The target is a DUF6231 family protein from an unclassified Salinisphaera.

Target sequence: MADAAPPPDLLDYLADNLGDPPPARILLVAEDETPLAARIRERAPDADCLTLTPAEMDDARVGEQAFDLAIVTDLLESRPTRAAAQGLGRLRDIYSHRFWLIVSPAADWTNADLIGYGLKRAGHFADWRLYRFNIHDYKDVPDWLNSRYWANPERWGQERW

Starting minibinder: SLYEVAREMLEEEGFSEEAIERFLSHIRTDDDRVSIIQANEQKIDGKNFQIFRLRDRKNRILQTLLIDVKDGKVYAQSLDDGKIELLN

Predicted complex (target, then binder):
Amino acid sequence: MADAAPPPDLLDYLADNLGDPPPARILLVAEDETPLAARIRERAPDADCLTLTPAEMDDARVGEQAFDLAIVTDLLESRPTRAAAQGLGRLRDIYSHRFWLIVSPAADWTNADLIGYGLKRAGHFADWRLYRFNIHDYKDVPDWLNSRYWANPERWGQERW
Amino acid sequence: SLYEVAREMLEEEGFSEEAIERFLSHIRTDDDRVSIIQANEQKIDGKNFQIFRLRDRKNRILQTLLIDVKDGKVYAQSLDDGKIELLN
Repeated sequence: MADAAPPPDLLDYLADNLGDPPPARILLVAEDETPLAARIRERAPDADCLTLTPAEMDDARVGEQAFDLAIVTDLLESRPTRAAAQGLGRLRDIYSHRFWLIVSPAADWTNADLIGYGLKRAGHFADWRLYRFNIHDYKDVPDWLNSRYWANPERWGQERW
Repeated sequence: SLYEVAREMLEEEGFSEEAIERFLSHIRTDDDRVSIIQANEQKIDGKNFQIFRLRDRKNRILQTLLIDVKDGKVYAQSLDDGKIELLN
């Protein structure tokens, strides 16, 4: 059964919320990375992006590389539960201390499972779930008071992540 | 549905059934293409809020709803000027 691609508005949200400045080194994990990679490269053209499938992530092809951000889809859907759990561990412990996990409606993992793994539910896009992990869950997000937001009143009171 | 998702998110944060029902009564859309995203908790005027934004397919904000973590009172933030208003 082929998984549907993540909703375009979810991908747009992630690409629009990479931070300022955007992360320098980004890991993208997807079975088909094309729509995610295109969005990320458009918003962060100077970022060094590595793209892996979930299976390639298990192969340790990245070695001990550290990334400033990982964006992960297809992991829970394409891998057996034990392999997916190991992949989440690699993300947390080796590849990046900060990542987004995109969870399709086809995934068997419940919210309780993911919270038990240390993830925080960040949002929903239709039936798709978005989770985040940051080893410093209370790290400061870009302040809505930063000079760019002050110069643009339309952004006052808008979400910061 | 959007309502069921919002209920689950609020239950995760520990809000009472009363507060959750109050919050849900102020969601103004049932369109299944509306996303809901929880923003970081913020302290405003001495109150701590969980903040939820509803967005359309182009990520434009449709509603910003805030719920006081202590008493469960629900507020809306105006899209025009950012003012926060208590809802019933």

Every structure and binding effect here is a computed prediction, presumably a reasonable guess but never a measurement.

Trial 1 changes the binder's valine 5 to lysine and glutamine 42 to tyrosine. Val5, in the first helix, rests against the target's His124, while Gln42, in the second strand, has no stable contact. Does the binder become less sticky?

Prediction: Yes, less sticky, and the model cannot place it reliably. A long, charged lysine may suit the histidine's surface poorly, though either replacement could be responsible. The starting design remains the parent sequence.

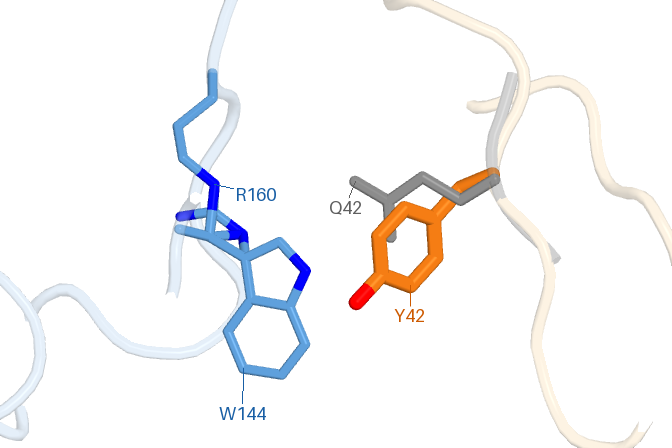
Glutamine 42 to tyrosine, overlaid on the earlier pose near the target's Trp144 and Arg160, with the old side chain gray, the new one orange and target residues blue. Here and below, any dashes link polar atoms that lie close in one sampled model; a bond that most other predictions lack is treated as absent in the text.

Trial 2 changes glutamate 12 to leucine and isoleucine 61 to valine. The binder's helical Glu12 hydrogen-bonds to the target's Asn111, touches Ile115 and forms a salt bridge with Arg121. Its loop residue Ile61 has no regular partner. Is binding tighter, looser or the same?

Prediction: Looser, with no dependable pose, so neither replacement is kept. Leucine can form neither the hydrogen bond nor the salt bridge, which may explain the loss.

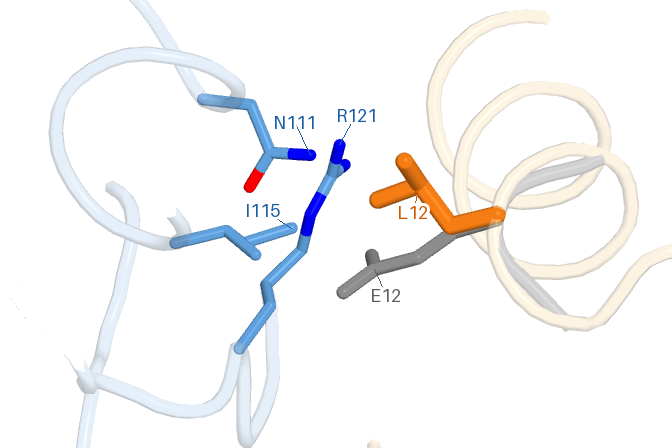
Glutamate 12 to leucine, overlaid on the earlier pose beside the target's Asn111, Ile115 and Arg121.

Trial 3 changes serine 35 to alanine and aspartate 80 to lysine. Ser35, in the binder's first strand, lies against the target's Phe125, while its loop residue Asp80 makes no lasting contact. Does this cost any binding?

Prediction: No, it gains binding, and both replacements enter the parent sequence. Ala35 still meets the phenylalanine, and Lys80 stays free. The binder shifts, adding a salt bridge from Glu13 to the target's Lys120, a backbone hydrogen bond from Gln38 to the target's Arg132, and packing of Gln77 on the target's Trp150. A methyl group plausibly suits an aromatic ring better than a hydroxyl does, though the charge reversal could also contribute.

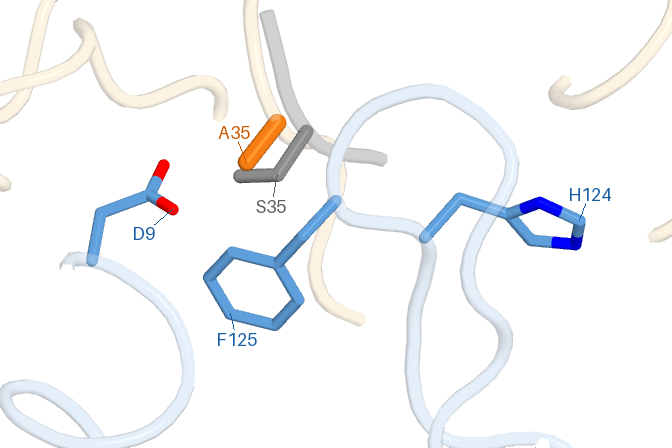
Serine 35 to alanine, with the target's Asp9, His124 and Phe125.

Trial 4 changes asparagine 40 to glutamine and glutamine 77 to isoleucine. The binder's loop residue Asn40 hydrogen-bonds to the target's Arg132, and Gln77, in the fifth strand, leans on the target's Trp150. Does the pair strengthen, weaken or preserve binding?

Prediction: Weakens it greatly, by this estimate, and the parent sequence stands. No credible pose emerges. Both replacements alter contacting residues, so the cause is unresolved.

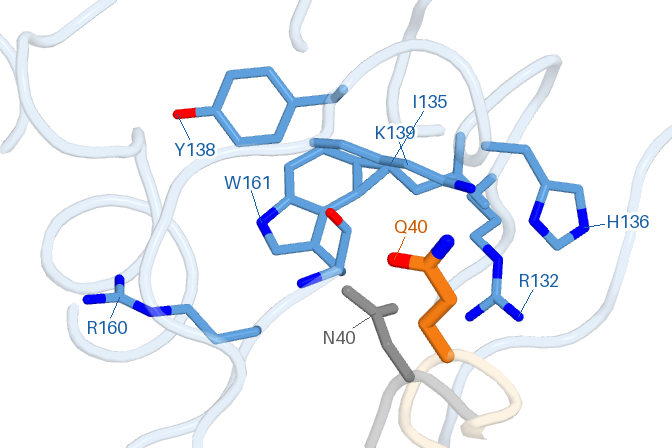
Asparagine 40 to glutamine, with the target's Arg132, Ile135 and His136.

Trial 5 changes glutamine 50 to glutamate and glycine 82 to arginine. Gln50, in the binder's third strand, grazes the target's Lys120, and Gly82, in the sixth, has no consistent contact. Which direction does binding move?

Prediction: Downward, so the variant is set aside. Neither new residue finds a partner, and the binder moves, losing the contacts gained in trial 3. The replaced positions offer no clear explanation for that movement.

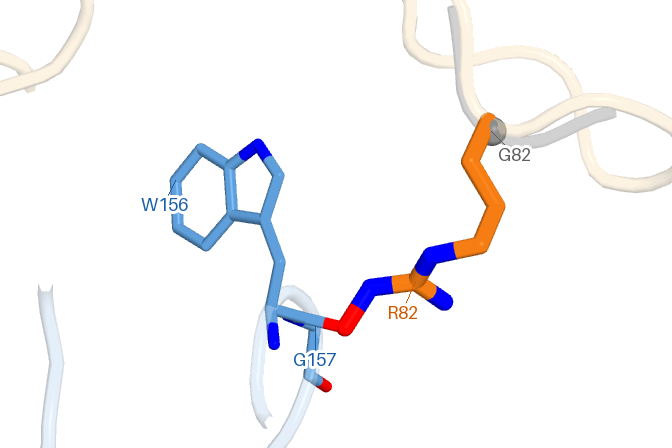
Glycine 82 to arginine near the target's Trp156 and Gly157, with the old binder overlaid on the new pose.

Trial 6 changes glutamate 12 to aspartate and asparagine 40 to glutamate. The binder's Glu12 engages the target's Asn111, Ile115 and Arg121, and its Asn40 bonds to the target's Arg132. Would you keep this variant or drop it?

Prediction: Keep it; modelled binding improves, making this the parent sequence. Asp12 retains the hydrogen bond and salt bridge but leaves Ile115, while Glu40 only brushes Arg132. The binder's Gln77 also leaves the target's Trp150 as the pose shifts. Acids near arginines may be favorable, but the contacts alone do not explain the gain.

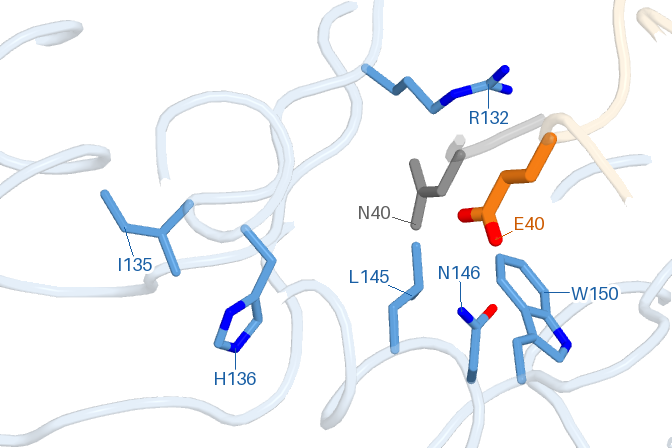
Asparagine 40 to glutamate, with the target's Arg132, Ile135 and His136.

Trial 7 changes glutamine 38 to tyrosine and isoleucine 61 to leucine. Gln38, in the binder's first strand, pairs backbone to backbone with the target's Ala122 and has a backbone hydrogen bond to Arg132. The binder's Ile61 holds no contact. Does the binder become less sticky?

Prediction: Yes, much less sticky, and the variant is discarded. Tyr38 keeps the pairing and packs against Ala122 but loses Arg132, and Leu61 remains free. The binder's Met9 gains packing on the target's Arg121 in a shifted pose. The bulky ring may keep the strand from seating well.

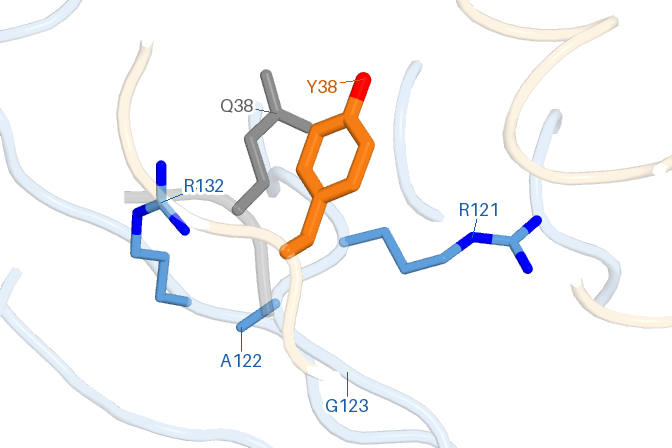
Glutamine 38 to tyrosine, with the target's Arg121, Ala122, Gly123 and Arg132.

Trial 8 changes arginine 55 to tyrosine and serine 78 to aspartate. Arg55, in the binder's third strand, lies on the target's Tyr13, while Ser78, in the fifth, has no settled partner. Tighter, looser or the same?

Prediction: Far looser, without a trustworthy pose, so the parent sequence stays. A rigid ring may fit where the flexible arginine lay less easily, or aspartate, a poor strand former, may unsettle the binder's sheet.

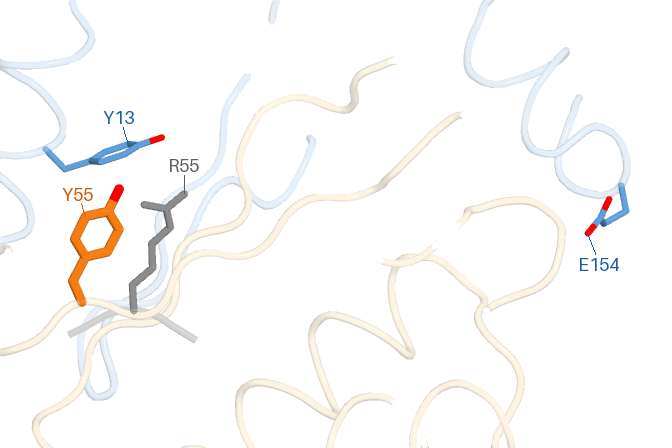
Arginine 55 to tyrosine, with the target's Tyr13 and Glu154.

Trial 9 changes aspartate 12 to serine and glutamine 38 to leucine. The binder's Asp12 bonds to the target's Asn111 and Arg121, and its Gln38 makes backbone bonds to the target's Ala122 and Arg132. Is there a cost in binding?

Prediction: Yes, some binding is lost, and neither replacement is retained. Ser12 keeps Asn111 and Leu38 keeps Ala122, but the bonds to both arginines disappear. The binder's Met9 settles on the target's Arg121, while its Arg55 and Asn59 leave the target's Tyr13. Lost charge or a shifted strand could each be the cause.

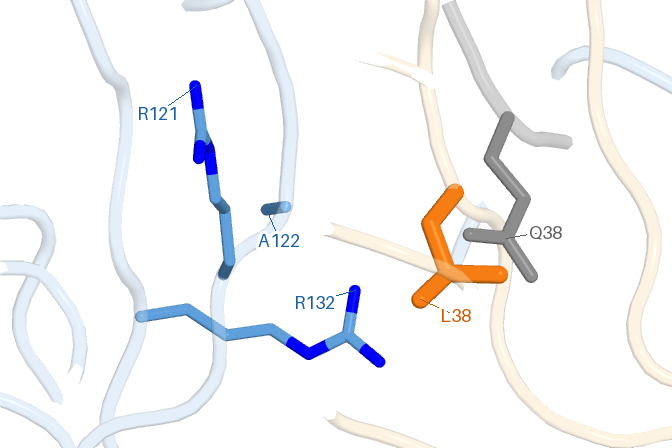
Glutamine 38 to leucine, with the target's Arg121, Ala122 and Arg132.

Trial 10 changes alanine 35 to threonine and serine 78 to proline. The binder's Ala35 sits against the target's Phe125, and its Ser78 has no lasting contact. Is binding strengthened, weakened or preserved?

Prediction: Sharply weakened, by this estimate, with placement uncertain, so the parent sequence is unchanged. Threonine may crowd the phenylalanine, and proline lacks the backbone hydrogen that strands use for pairing.

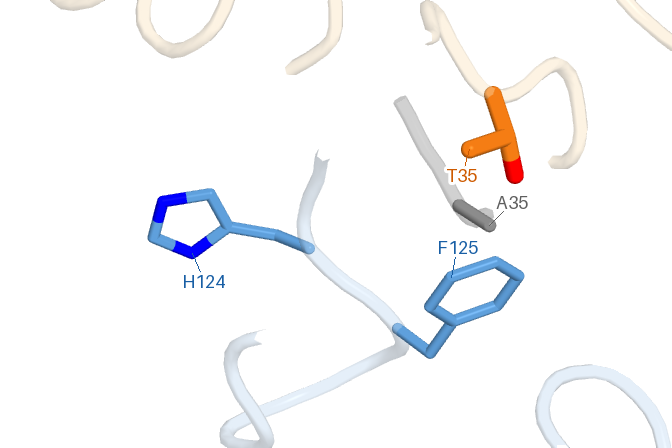
Alanine 35 to threonine, with the target's His124 and Phe125.

Trial 11 changes valine 5 to serine and glutamate 13 to lysine, both in the binder's first helix. Val5 touches the target's His124, and Glu13 now only skims the target's Lys120. Which way does binding move?

Prediction: Steeply downward, with no reliable pose, and the variant is dropped. Serine offers less nonpolar surface to the histidine, and the new lysine would probably repel Lys120.

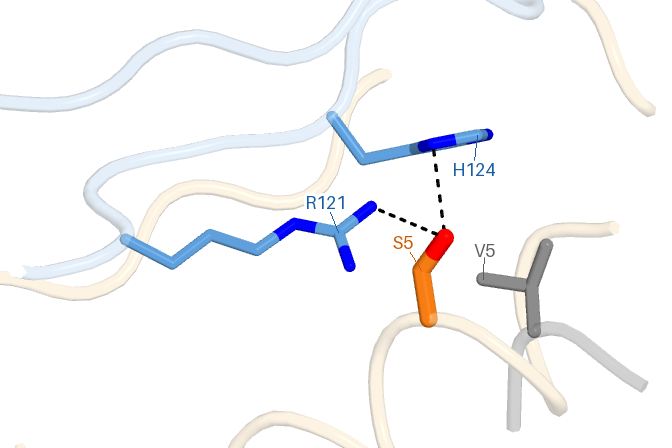
Valine 5 to serine, with the target's Arg121 and His124.

Trial 12 changes isoleucine 37 to valine and glutamate 41 to arginine. Ile37, in the binder's first strand, packs against the target's Tyr13 and Phe125, while its loop residue Glu41 has no regular partner. Keep or drop?

Prediction: Keep it; computed binding improves, and it becomes the parent sequence. Val37 still meets both rings, and Arg41 stays free. In the shifted pose, the binder's Glu8 touches and hydrogen-bonds to the target's Asn111, and the target's Arg121 gains packing from Met9 but loses its salt bridge with Asp12. The smaller valine may let the binder settle closer, though its effect is not isolated.

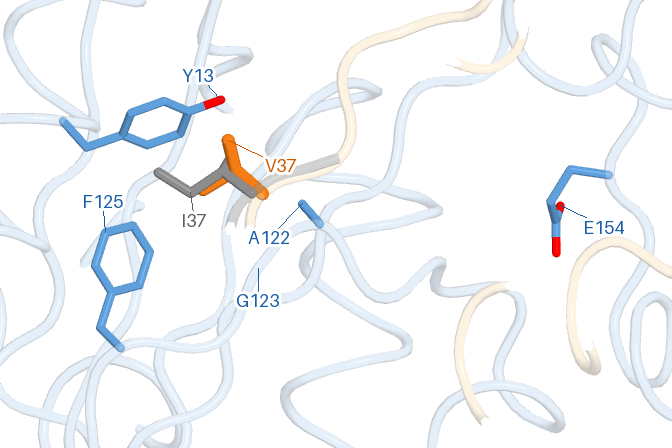
Isoleucine 37 to valine, with the target's Tyr13, Ala122, Gly123 and Phe125.

Trial 13 changes aspartate 12 to serine and isoleucine 36 to threonine. The binder's Asp12 now bonds to the target's Asn111 and touches Ile115, and Ile36, in the first strand, pairs with the backbone of the target's His124. Does the binder lose stickiness?

Prediction: Yes, a great deal, and no convincing pose remains, so the parent sequence holds. Serine 12 also features in the setback of trial 9, hinting that the acid matters, although a more polar residue 36 could destabilize the pairing strand.

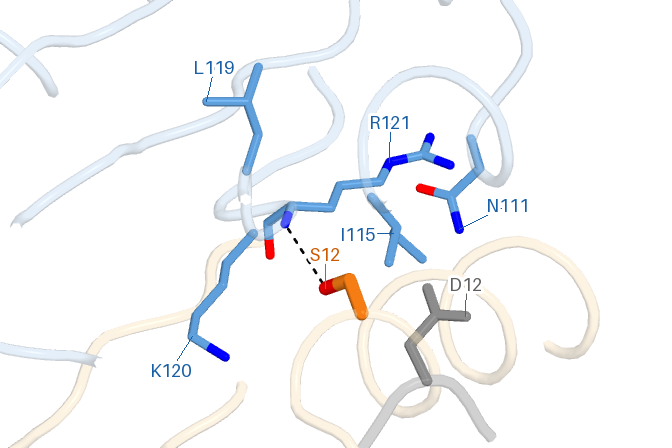
Aspartate 12 to serine, with the target's Asn111, Ile115 and Arg121.

Trial 14 changes aspartate 81 to threonine and lysine 83 to arginine, in a binder loop and the sixth strand. Neither residue steadily touches the target. Tighter, looser or the same?

Prediction: About the same, and the parent sequence is retained. Both new side chains stay clear of the target, which probably explains the indifference. The binder's Glu8 leaves the target's Asn111 at little apparent cost.

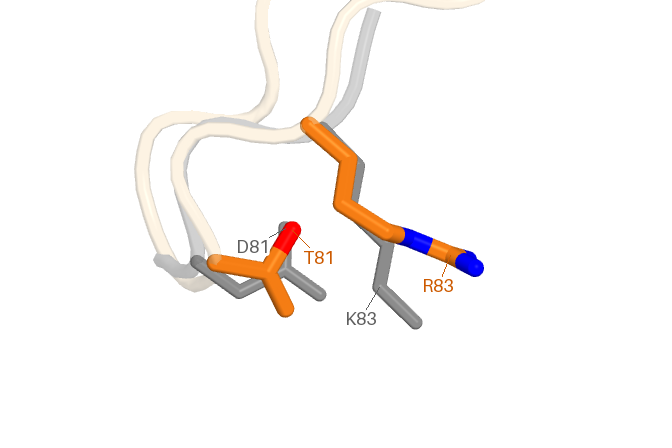
Aspartate 81 to threonine and lysine 83 to arginine, with no target residue close enough to draw.

Trial 15 changes glutamate 8 to glutamine and methionine 9 to threonine in the binder's first helix. Glu8 bonds to the target's Asn111 and forms a salt bridge with Arg121, while Met9 covers the target's Arg121 and Gly123. Does this cost any binding?

Prediction: Yes, much is lost, and the model finds no secure placement, so the variant is dropped. Removing a charge and shortening a nonpolar side chain together probably undermines the hold on Arg121.

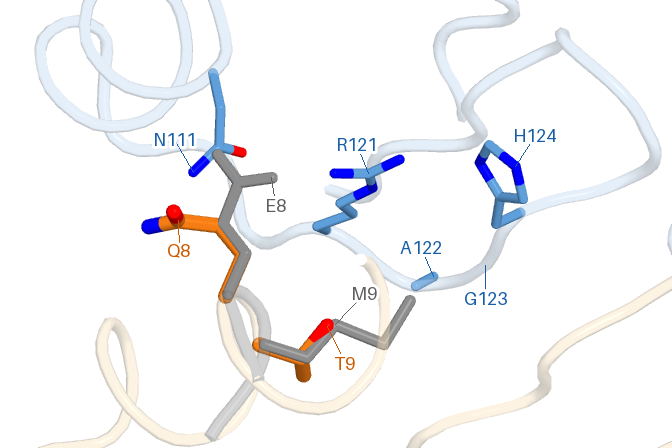
Glutamate 8 to glutamine and methionine 9 to threonine, overlaid on the earlier pose near the target's Asn111, Arg121 and Gly123.

Trial 16 changes glutamine 38 to alanine and lysine 43 to arginine. The binder's Gln38 pairs with and packs on the target's Ala122 and bonds to the backbone of Arg121. Lys43, in the binder's second strand, has no stable contact. Is binding strengthened, weakened or preserved?

Prediction: Roughly preserved, by this estimate, and the parent sequence stays. Ala38 keeps Ala122 and trades Arg121 for a backbone bond to Arg132, while Arg43 remains free. The binder's Asp12 regains its salt bridge, but Glu8 and Met9 leave the target's Asn111 and Gly123, respectively. The glutamine side chain appears dispensable, probably because pairing uses the backbone.

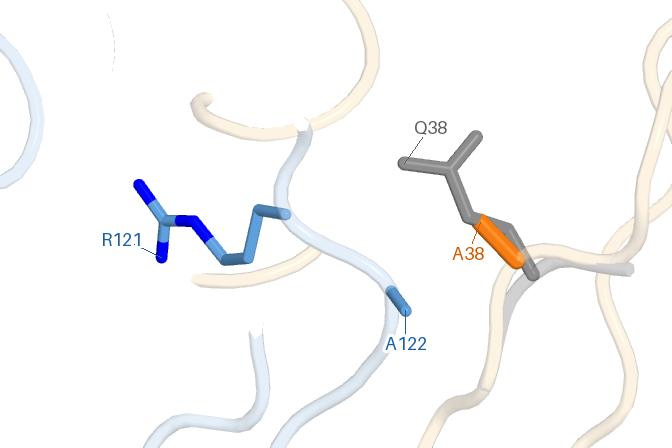
Glutamine 38 to alanine, with the target's Arg121 and Ala122.

Trial 17 changes valine 5 to alanine and glutamine 38 to alanine. The binder's Val5 rests on the target's His124, and its Gln38 engages the target's Arg121 and Ala122. Which direction does binding move?

Prediction: Upward, and both replacements join the parent sequence. Ala5 keeps His124, and Ala38 keeps only Ala122. The binder's Met9 moves from the target's Gly123 to Ala122, and Glu8 loses its hydrogen bond to the target's Asn111. Trial 16 points toward Ala5 as the helpful change, though that variant also carries Arg43. Alanine is small, nonpolar and helix-friendly, a combination lysine and serine lack.

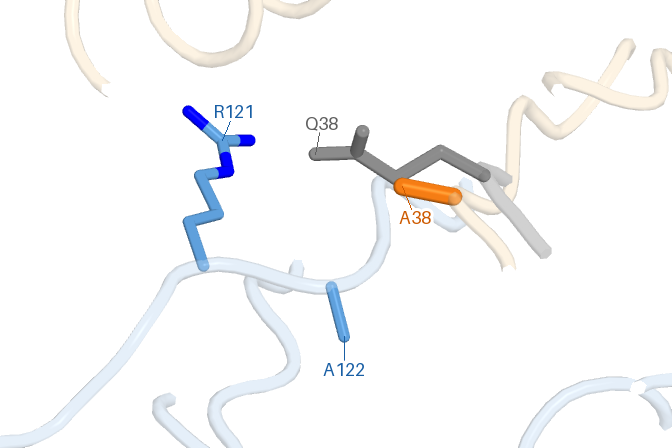
Glutamine 38 to alanine, beside the target's Arg121 and Ala122.

Trial 18 changes aspartate 12 to threonine and alanine 39 to lysine. The binder's Asp12 meets the target's Asn111 and Ile115, while its loop residue Ala39 has no persistent contact. Would you keep this variant?

Prediction: Drop it; modelled binding suffers. Thr12 keeps both partners, Lys39 hydrogen-bonds to the target's Tyr13 and forms a salt bridge with Asp137, and the binder's Glu40 reaches the target's His136 and Asp137. However, the binder's Met9 leaves the target's Ala122. The added contacts may fail to offset that shift or the missing acid at position 12.

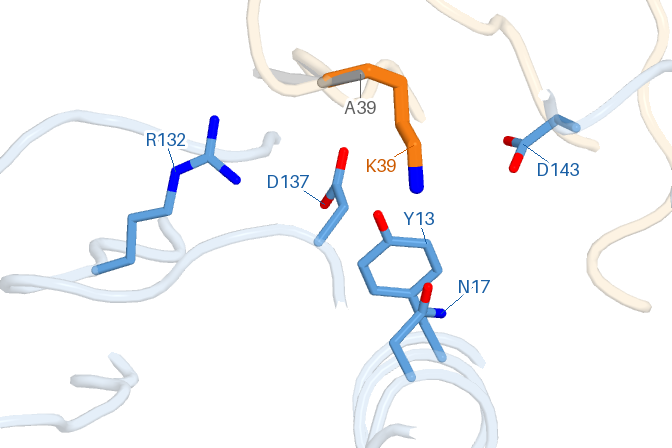
Alanine 39 to lysine near the target's Tyr13, Arg132 and Asp137, with the old binder overlaid on the new pose.

The best design comes from trial 17 and is predicted to bind far better than the start, with a confidently modelled interface.

Final sequence: SLYEAAREMLEDEGFSEEAIERFLSHIRTDDDRVAIVAAERQKIDGKNFQIFRLRDRKNRILQTLLIDVKDGKVYAQSLKDGKIELLN

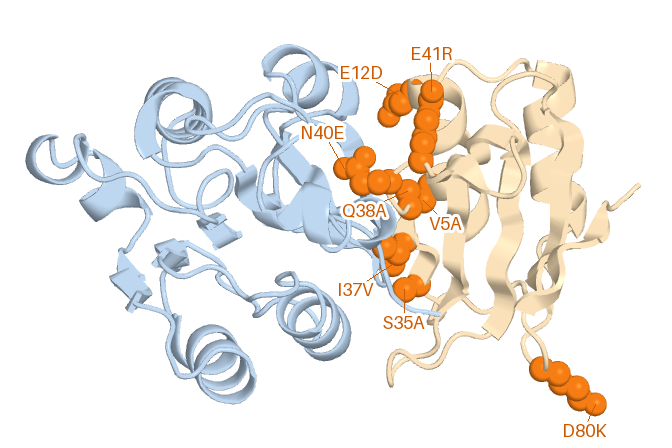
The final complex, with the target pale blue, the binder pale orange and side chains that differ from the start as orange spheres.

The predictions favor a binder strand whose residues 36 and 38 pair with the backbone of the target's His124 and Ala122. Compact nonpolar side chains suit this surface: binder Ala35 on the target's Phe125, Val37 on Tyr13 and Phe125, Ala38 on Ala122, and helical Ala5 on His124. The binder's longer Met9 covers the target's Arg121 and Ala122, while its Arg55 and Asn59 lie on the target's Tyr13, with Asn59 also bonding to the backbone of the target's Asp9.

Around this core, the predictions favor acids: binder Glu8 for the target's Arg121, Asp12 for Asn111, Glu13 for Lys120 and Glu40 for Arg132. They disfavor variants that remove the helix's acids, shorten Met9, put polar residues at binder positions 5, 35 or 36, place tyrosine or leucine at 38, or disturb positions 55 and 78. Because every trial pairs two replacements, each of these preferences remains an inference.